Reading a nanobody's interface with Crl

A phenylalanine on a strand of Crl, the sigma factor-binding protein from Pseudaeromonas, offers its flat, nonpolar ring amid a site rich in charged loops. We approach this site with a 118-residue nanobody. Every structure and binding effect described here comes from computation, with nothing measured at the bench.

The target: MSAMHPNGRHTQDAFMQLGPYLRPEQSDSQRYFFDCLEVCLNLKHEPELREFWGWWLELTPCDSGFAMKSEFGLFSKEGIWEACTPPAKHKAALGASRQQFLGRLEALLTKWQMALVESRPAPASQPDEQPSAEPA

The starting nanobody: QVQLVESGGGLVQAGGSLRLSCVVSGSVSGNTELGWYRQAPGKQRELVAAIININNIEYVDSVKGRFTISKDNAKKTVYLQMNSLKPEDTADYFCNLAQYYSGKFTVWGQGTQVTVSS

Predicted structure:
């Protein structure tokens, strides 16, 4: 729990109101994980086997607010993010989707007098269960 | 913990209409795909319509222009409006909720029968 941040439940509730993207079971007071499954590659398959082009976004608390890391990629049938470049035909939709989310996030953090800073490589996210965060 | 209960099926004449409802109970968050599927006797279950995300709705070609999927977030209910029904639409209709995380999760309803008489 950061010194300037709301408690973990309050933060999670507010992040859930930004859209359907927060993953509560992959989030806690030290890390908030969001993702969006935008384009289904194989809609004819059973839901359990579907794969999606989309994006994920991770927030970690820092002194000024939150550090952010995000990537577009493939959500595989194994249920993990893979670092794959989406086809060009989907980039506009994926970008618009993430930008709309970022706009809401930035507005919320501004109300909290917090900054959203890009995480490059300073916060040094631990290489834990982020399968798509380690593409070479 | 998440349960889906379908209703609204029944017997209807060809050309008629039905509205199916699927009430979602339990706590749901994140990327949630909601959909209607159908299975005729002796056939494999097939997609009818799905809400992939907030603004992406897909239909199988055979129902485009006749069926409309929608949701009411306040009532936690997904609807399938079926117009211009044909005998080949006769099937059990199932609601599905899928949440996609690092551990995929799907739930199926019990189904509601739609019978279209000619």
């Amino acid at each position: 729990m950061s010194a300037m941040h709301p408690n973990g439940r309050h933060t999670q509730d507010a992040f859930m109101q930004l859209g359907p993207y927060l993953r509560p079971e992959q989030s806690d007071s030290q890390r908030y994980f969001f993702d969006c499954l935008e384009v289904c590659l194989n809609l004819k398959h059973e839901p359990e086997l579907r794969e999606f082009w989309g994006w994920w976004l991770e927030l970690t608390p820092c002194d000024s607010g939150f550090a952010m890391k995000s990537e577009f990629g493939l959500f595989s049938k194994e249920g993990i993010w893979e670092a794959c470049t989406p086809p060009a035909k989907h980039k506009a939709a994926l970008g618009a989707s993430r930008q709309q989310f970022l706009g809401r996030l930035e507005a919320l953090l501004t109300k909290w007098q917090m900054a959203l800073v890009e995480s490059r490589p300073a916060p040094a996210s631990q290489p834990d269960e982020q399968p798509s965060a380690e593409p070479a | 913990q998440v349960q889906l209960v379908e209703s609204g099926g029944g017997l209807v004449q060809a050309g008629g209409s039905l509205r199916l409802s699927c009430v979602v109970s339990g706590s749901v968050s994140g990327n949630t795909e909601l959909g209607w599927y159908r299975q005729a006797p002796g056939k494999q279950r097939e997609l009818v319509a799905a809400i992939i995300n907030i603004n992406n709705i897909e239909y199988v070609d055979s129902v485009k222009g006749r069926f409309t999927i929608s949701k009411d977030n306040a009532k936690k209910t997904v609807y399938l409006q079926m117009n211009s029904l044909k005998p080949e639409d006769t099937a059990d209709y199932f609601c599905n909720l899928a949440q996609y995380y690092s551990g995929k999760f799907t739930v199926w309803g019990q189904g509601t029968q739609v019978t279209v008489s000619s």

Numbering runs sequentially along each chain, with no antibody scheme. That ring is target F52, and the nanobody initially meets it with I52 in CDR2 and Y100 in CDR3. Mutations always refer to the nanobody. Each candidate is built on and compared with the working design, the best one so far.

1. What does S102T do in CDR3? Predicted affinity is about the same. Serine only brushes target Q26 and G79, whereas threonine hydrogen-bonds to Q26. A bond to an exposed polar group may merely replace one with water, and the starting sequence remains the working design.

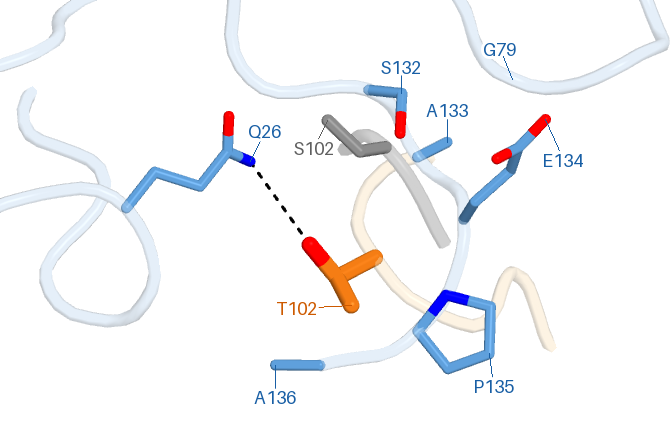
S102T near target Q26 and G79, with the old side chain gray, the new one orange and target residues blue. In every panel, a dashed line is a polar contact in that particular model; the text follows the consensus of the predictions, so the two can differ.

2. How does S29G in CDR1 fare? It is predicted to leave binding essentially unchanged. Neither serine nor glycine holds a steady contact with the target, so removing the side chain seems to cost nothing. Serine stays.

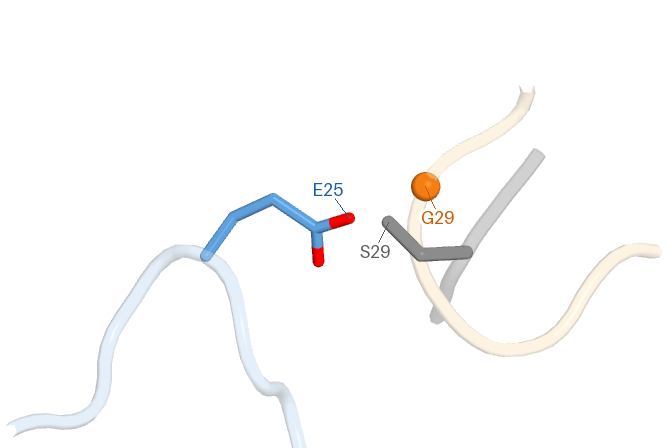
S29G beside target E25, with the old binder laid onto the new pose.

3. What comes of S29L/N53D/E58M/N96G? The candidate is predicted to bind about equally well and is set aside. L29 grazes target E25. In CDR2, D53 rests against target P20 in place of asparagine's hydrogen bonds to E38 and the L37 backbone, while M58 adds target C40 to the existing L43 contact. In CDR3, G96 gives up target P47, which the nanobody's A98 picks up. These gains and losses may cancel.

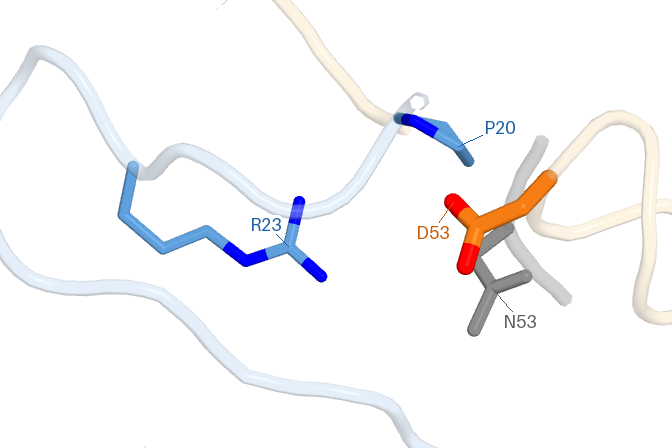
N53D near target P20 and R23, with the old binder laid onto the new pose.

4. And N53D/Y101P/K104H/T106P? Predicted affinity is lower, so none is kept. In the working design's CDR3, Y101 lies against target R23, T106 against E48, and K104 hydrogen-bonds to the target backbone at E48, R50, S76 and K77. The candidate cannot be placed reliably, leaving its contacts unknown. Two prolines could distort CDR3, and histidine lacks lysine's reach, but no single mutation can be blamed.

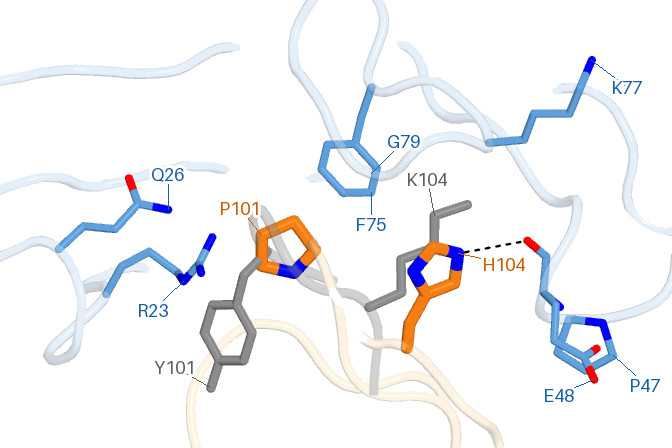
K104H and Y101P, with target R23, P47, E48, F75 and K77.

5. What happens with I52E in CDR2? It is predicted to impair binding and is dropped. Isoleucine sits against the ring of target F52, while the glutamate version yields no trustworthy pose. A plausible reading is that this nonpolar patch cannot compensate a carboxylate for the water it must shed.

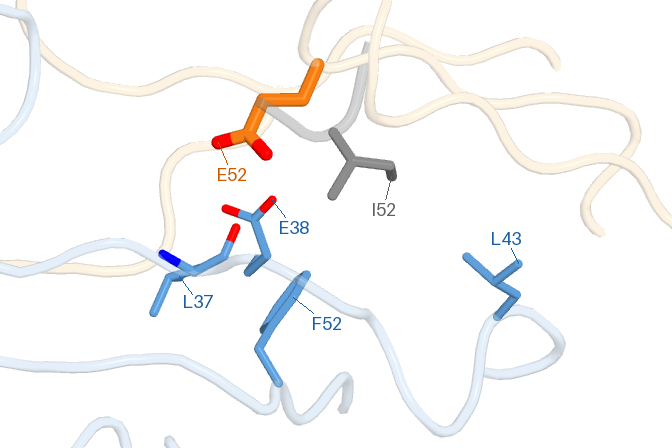
I52E among target L37, E38, L43 and F52.

6. Does N31Q/E58Q/K104R/T106N change the picture? Predicted affinity holds level, and the working design stands. Q31 in CDR1 loses asparagine's hydrogen bonds to target R23 and D35, and Q58 only skims target L43 and E38. R104, long and positive like lysine, preserves the bonds to the target backbone, and N106 hydrogen-bonds to target E48. The CDR3 contacts may offset what is lost elsewhere.

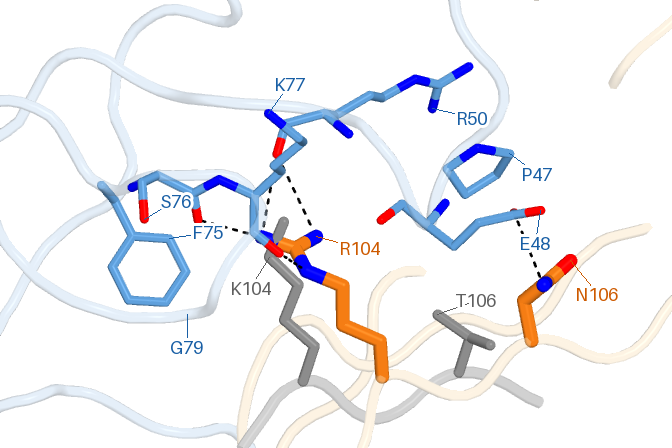
K104R and T106N, with target E48, R50, S76 and K77.

7. What about N53R? The candidate is predicted to bind much as before and is not adopted. Arginine keeps the hydrogen bond to the target L37 backbone and lies along Y21 and L37, but loses the bond to E38. Elsewhere, nanobody N31 gains contact with target P20, while nanobody E33 loses its salt bridge to target R50. It looks like an even trade.

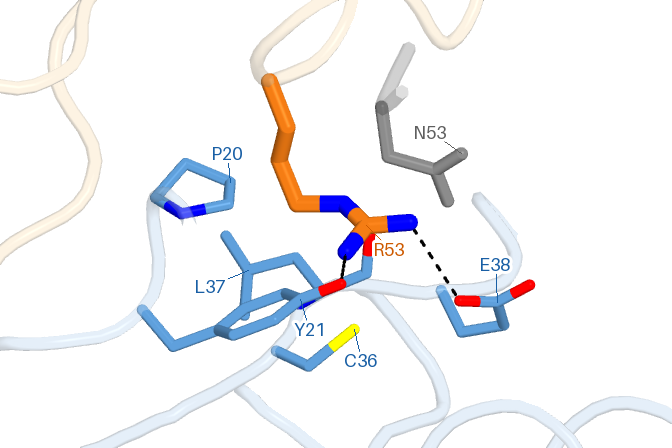
N53R near target P20, Y21, L37 and E38.

8. How does S102V compare? It makes no real difference to predicted affinity. Serine's faint contacts with target Q26 and G79 give way to an equally faint one with E25. Valine apparently finds little nonpolar surface to cover at this polar edge, and serine remains.

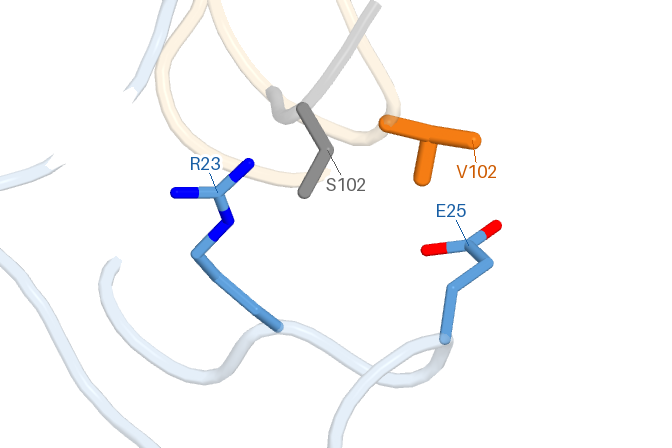
S102V near target R23 and E25, with the old binder laid onto the new pose.

9. What does T106N do by itself? Predicted binding is about unchanged, so threonine stays. Asparagine turns a packing contact with target E48 into a hydrogen bond, while nanobody K104 loses its bond to the target R50 backbone. Either small polar side chain seems to serve here.

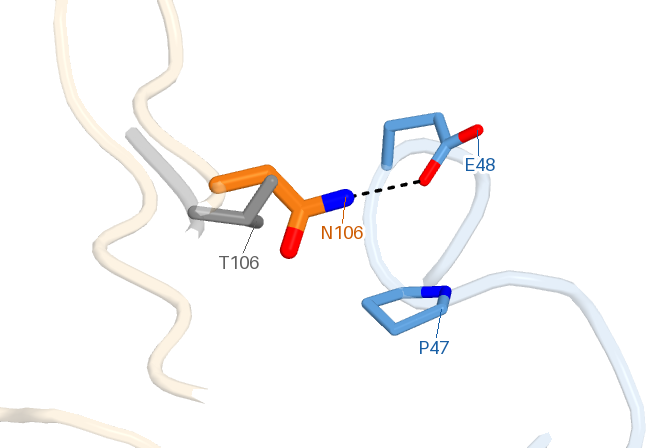
T106N beside target P47 and E48.

10. Where does N31F/E33S/N53W/K104S lead? Predicted affinity is similar, and the mutations are left behind. The pose shifts, and F31 and S104 have none of their predecessors' hydrogen bonds. S33 replaces the salt bridge to target R50 with a hydrogen bond, while W53 spreads over target Y21, R23, D35, C36 and L37. That broad ring may make up for the lost polar contacts, though it is not tested alone.

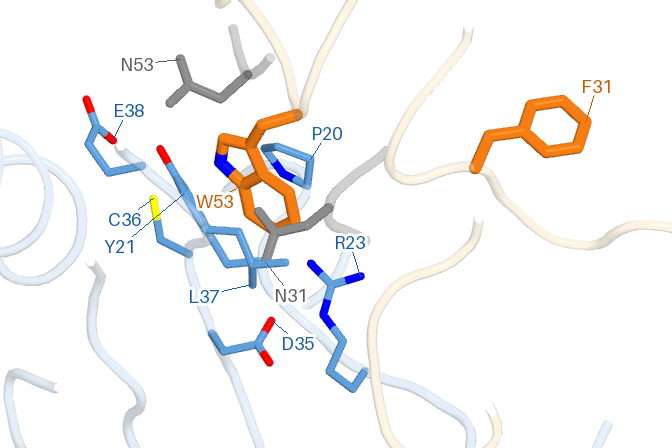
N53W and N31F, with target Y21, R23, D35, C36 and L37.

11. What is the effect of I52F? Predicted affinity is much higher, and this becomes the working design. Where isoleucine touches only target F52, phenylalanine also reaches target C40 and L43, although nanobody K104 loses its bond to the target E48 backbone. The larger ring probably covers a hydrophobic patch that isoleucine leaves partly open, which would also explain why glutamate fares poorly there.

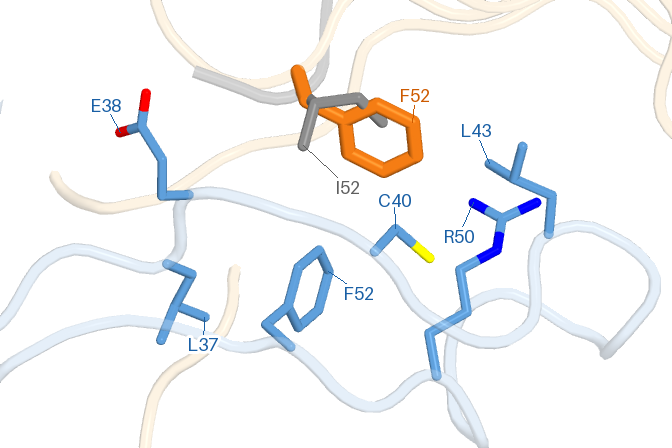
I52F among target L37, C40, L43 and F52.

12. How does N31V/E58M/K104W/T106K turn out? It is predicted to impair binding severely and is discarded. No dependable pose emerges. Valine cannot supply N31's side-chain hydrogen bond to target D35, tryptophan is a bulky substitute for a lysine that bonds to the target backbone, and T106's bond to target E48 is also at stake. Positions 31 and 104 both lose their contacts without net cost in candidate 10, so missing bonds alone may not explain the drop.

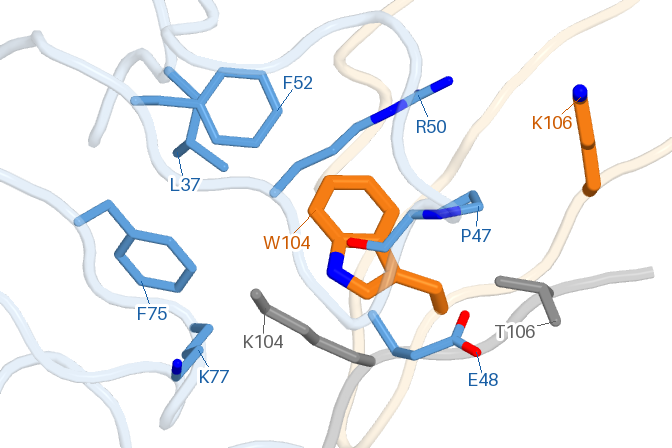
K104W and T106K, with target P47, E48, R50, F75 and K77.

13. What follows from N31S/F52I/Q99R/S102K? The candidate is predicted to bind far worse, and the working design is retained. S31 barely reaches target D35 and L37, to which asparagine hydrogen-bonds, and I52 lets go of target C40 and L43. In CDR3, R99 gains a salt bridge to target E25, and K102 a backbone-to-backbone bond with target G79. Given candidate 11, undoing the phenylalanine probably accounts for much of the loss.

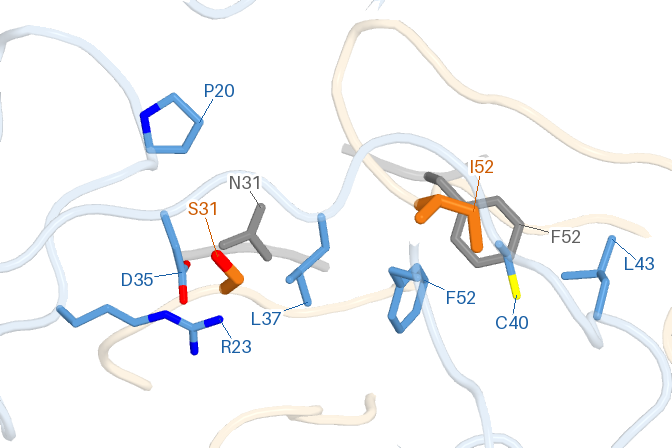
N31S and F52I, with target D35, L37, C40, L43 and F52.

14. What does Y101F bring? Predicted affinity is lower, so tyrosine stays. Tyrosine rests against target R23, whereas phenylalanine makes only glancing contacts with R23, E25, Q26, F75 and G79. A polar tip may suit these mostly polar surroundings, although no specific hydrogen bond explains the difference.

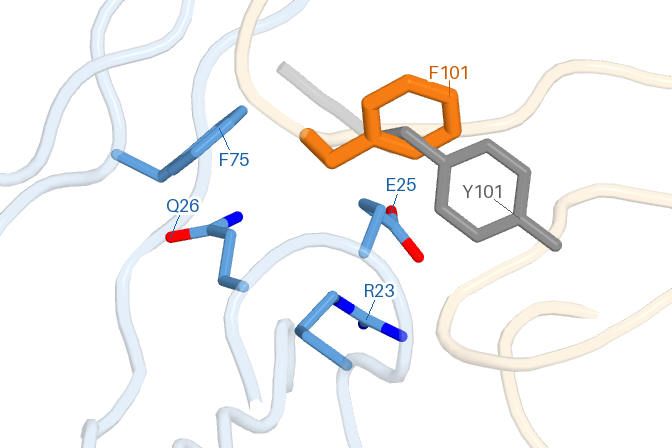
Y101F near target R23, E25, Q26 and F75.

15. And S29H? It is predicted to improve binding and joins the working design. Serine has no lasting contact, but histidine settles against target M16 and P24. Its ring seems to reach nonpolar surface that glycine cannot, and that leucine misses in candidate 3.

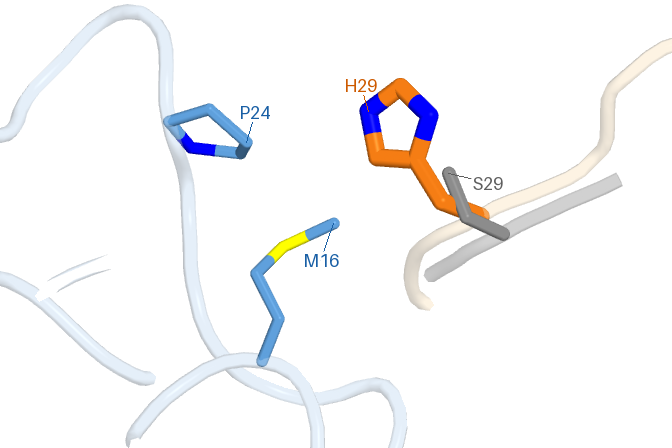
S29H beside target M16 and P24.

16. What results from E33V/Q99R/Y101E/F105L? The candidate is predicted to bind better, and all four mutations are carried forward. V33 exchanges the salt bridge to target R50 for packing against L43, R50 and F52. E101 forms a salt bridge with target R23, which tyrosine by now only grazes. Positions 99 and 105 have no steady contact before or after. The pose also shifts, bringing nanobody A50 onto target L43 and nanobody F52 onto target L37. Fuller hydrophobic cover and a matched charge are both plausible causes, but these mutations cannot be credited separately.

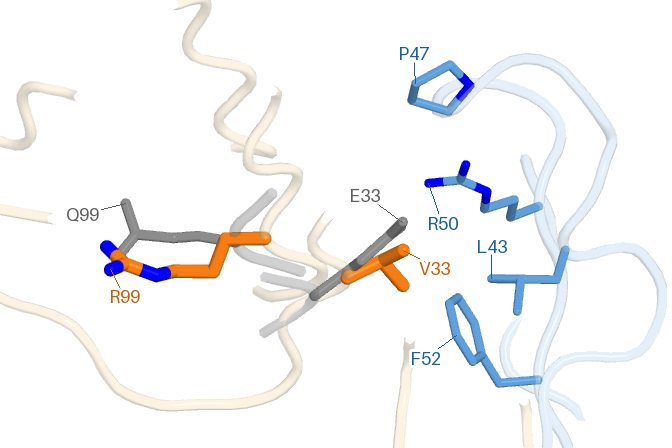
E33V and Q99R, with target L43, P47, R50 and F52.

17. How does Y100Q fare? Predicted affinity is much lower, and tyrosine is kept. Its ring nestles among target P47, R50, F52 and F75, with hydrogen bonds to R50 and the P47 backbone. Glutamine packs only against target L37 and F52, with a backbone bond to R23, and nanobody E101 ends up near the like-charged target E25. A flexible amide evidently struggles to replace a ring that both fills the space and bonds at its tip.

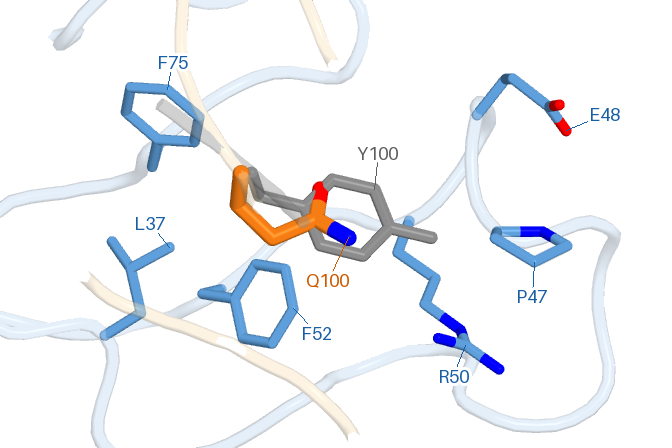
Y100Q among target L37, P47, R50, F52 and F75.

18. What does T32V do in CDR1? Predicted affinity is about the same, so threonine remains. Neither residue contacts the target steadily. Elsewhere, nanobody H29 gains contacts with target M16 and the L22 backbone while E101 loses its salt bridge to target R23, perhaps in even exchange.

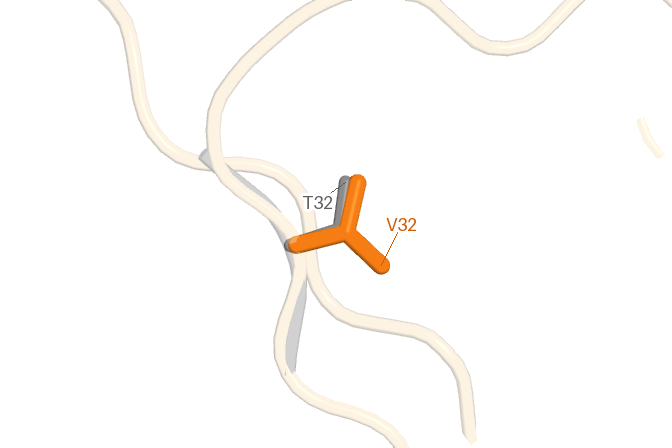
T32V, with no target residue close enough to be drawn.

The best design overall is candidate 16, which carries S29H/E33V/I52F/Q99R/Y101E/F105L. It has a confidently modelled interface and is predicted to bind far better than the starting nanobody.

Its sequence: QVQLVESGGGLVQAGGSLRLSCVVSGSVHGNTVLGWYRQAPGKQRELVAAIFNINNIEYVDSVKGRFTISKDNAKKTVYLQMNSLKPEDTADYFCNLARYESGKLTVWGQGTQVTVSS

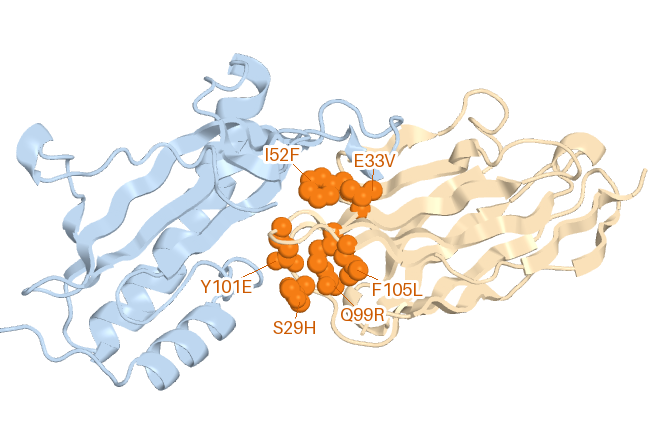
The whole final complex, with the target pale blue, the binder pale orange and side chains that differ from the start as orange spheres.

What does Crl want from a binder? The predictions favor two aromatic anchors around target F52. One is phenylalanine at nanobody position 52, covering the hydrophobic patch between target L37 and L43. The other is tyrosine at nanobody position 100, fitted among target P47, R50 and F75. Valine at position 33 complements them, though its support comes only from a group of mutations.

Around this core, the predictions favor histidine at nanobody position 29, although its contacts vary between models, and a polar or acidic side chain at 101, facing target R23. Nanobody N31 and K104 supply hydrogen bonds to target D35 and the K77 backbone, but both can be replaced in some combinations. The single substitutions tried at nanobody positions 32, 53, 102 and 106 make little predicted difference.

The predictions argue against a negative charge or a return to isoleucine at nanobody position 52, glutamine at 100 and phenylalanine at 101, and more tentatively against prolines in CDR3. They favor covering the target's nonpolar surface over adding an isolated hydrogen bond at its edge.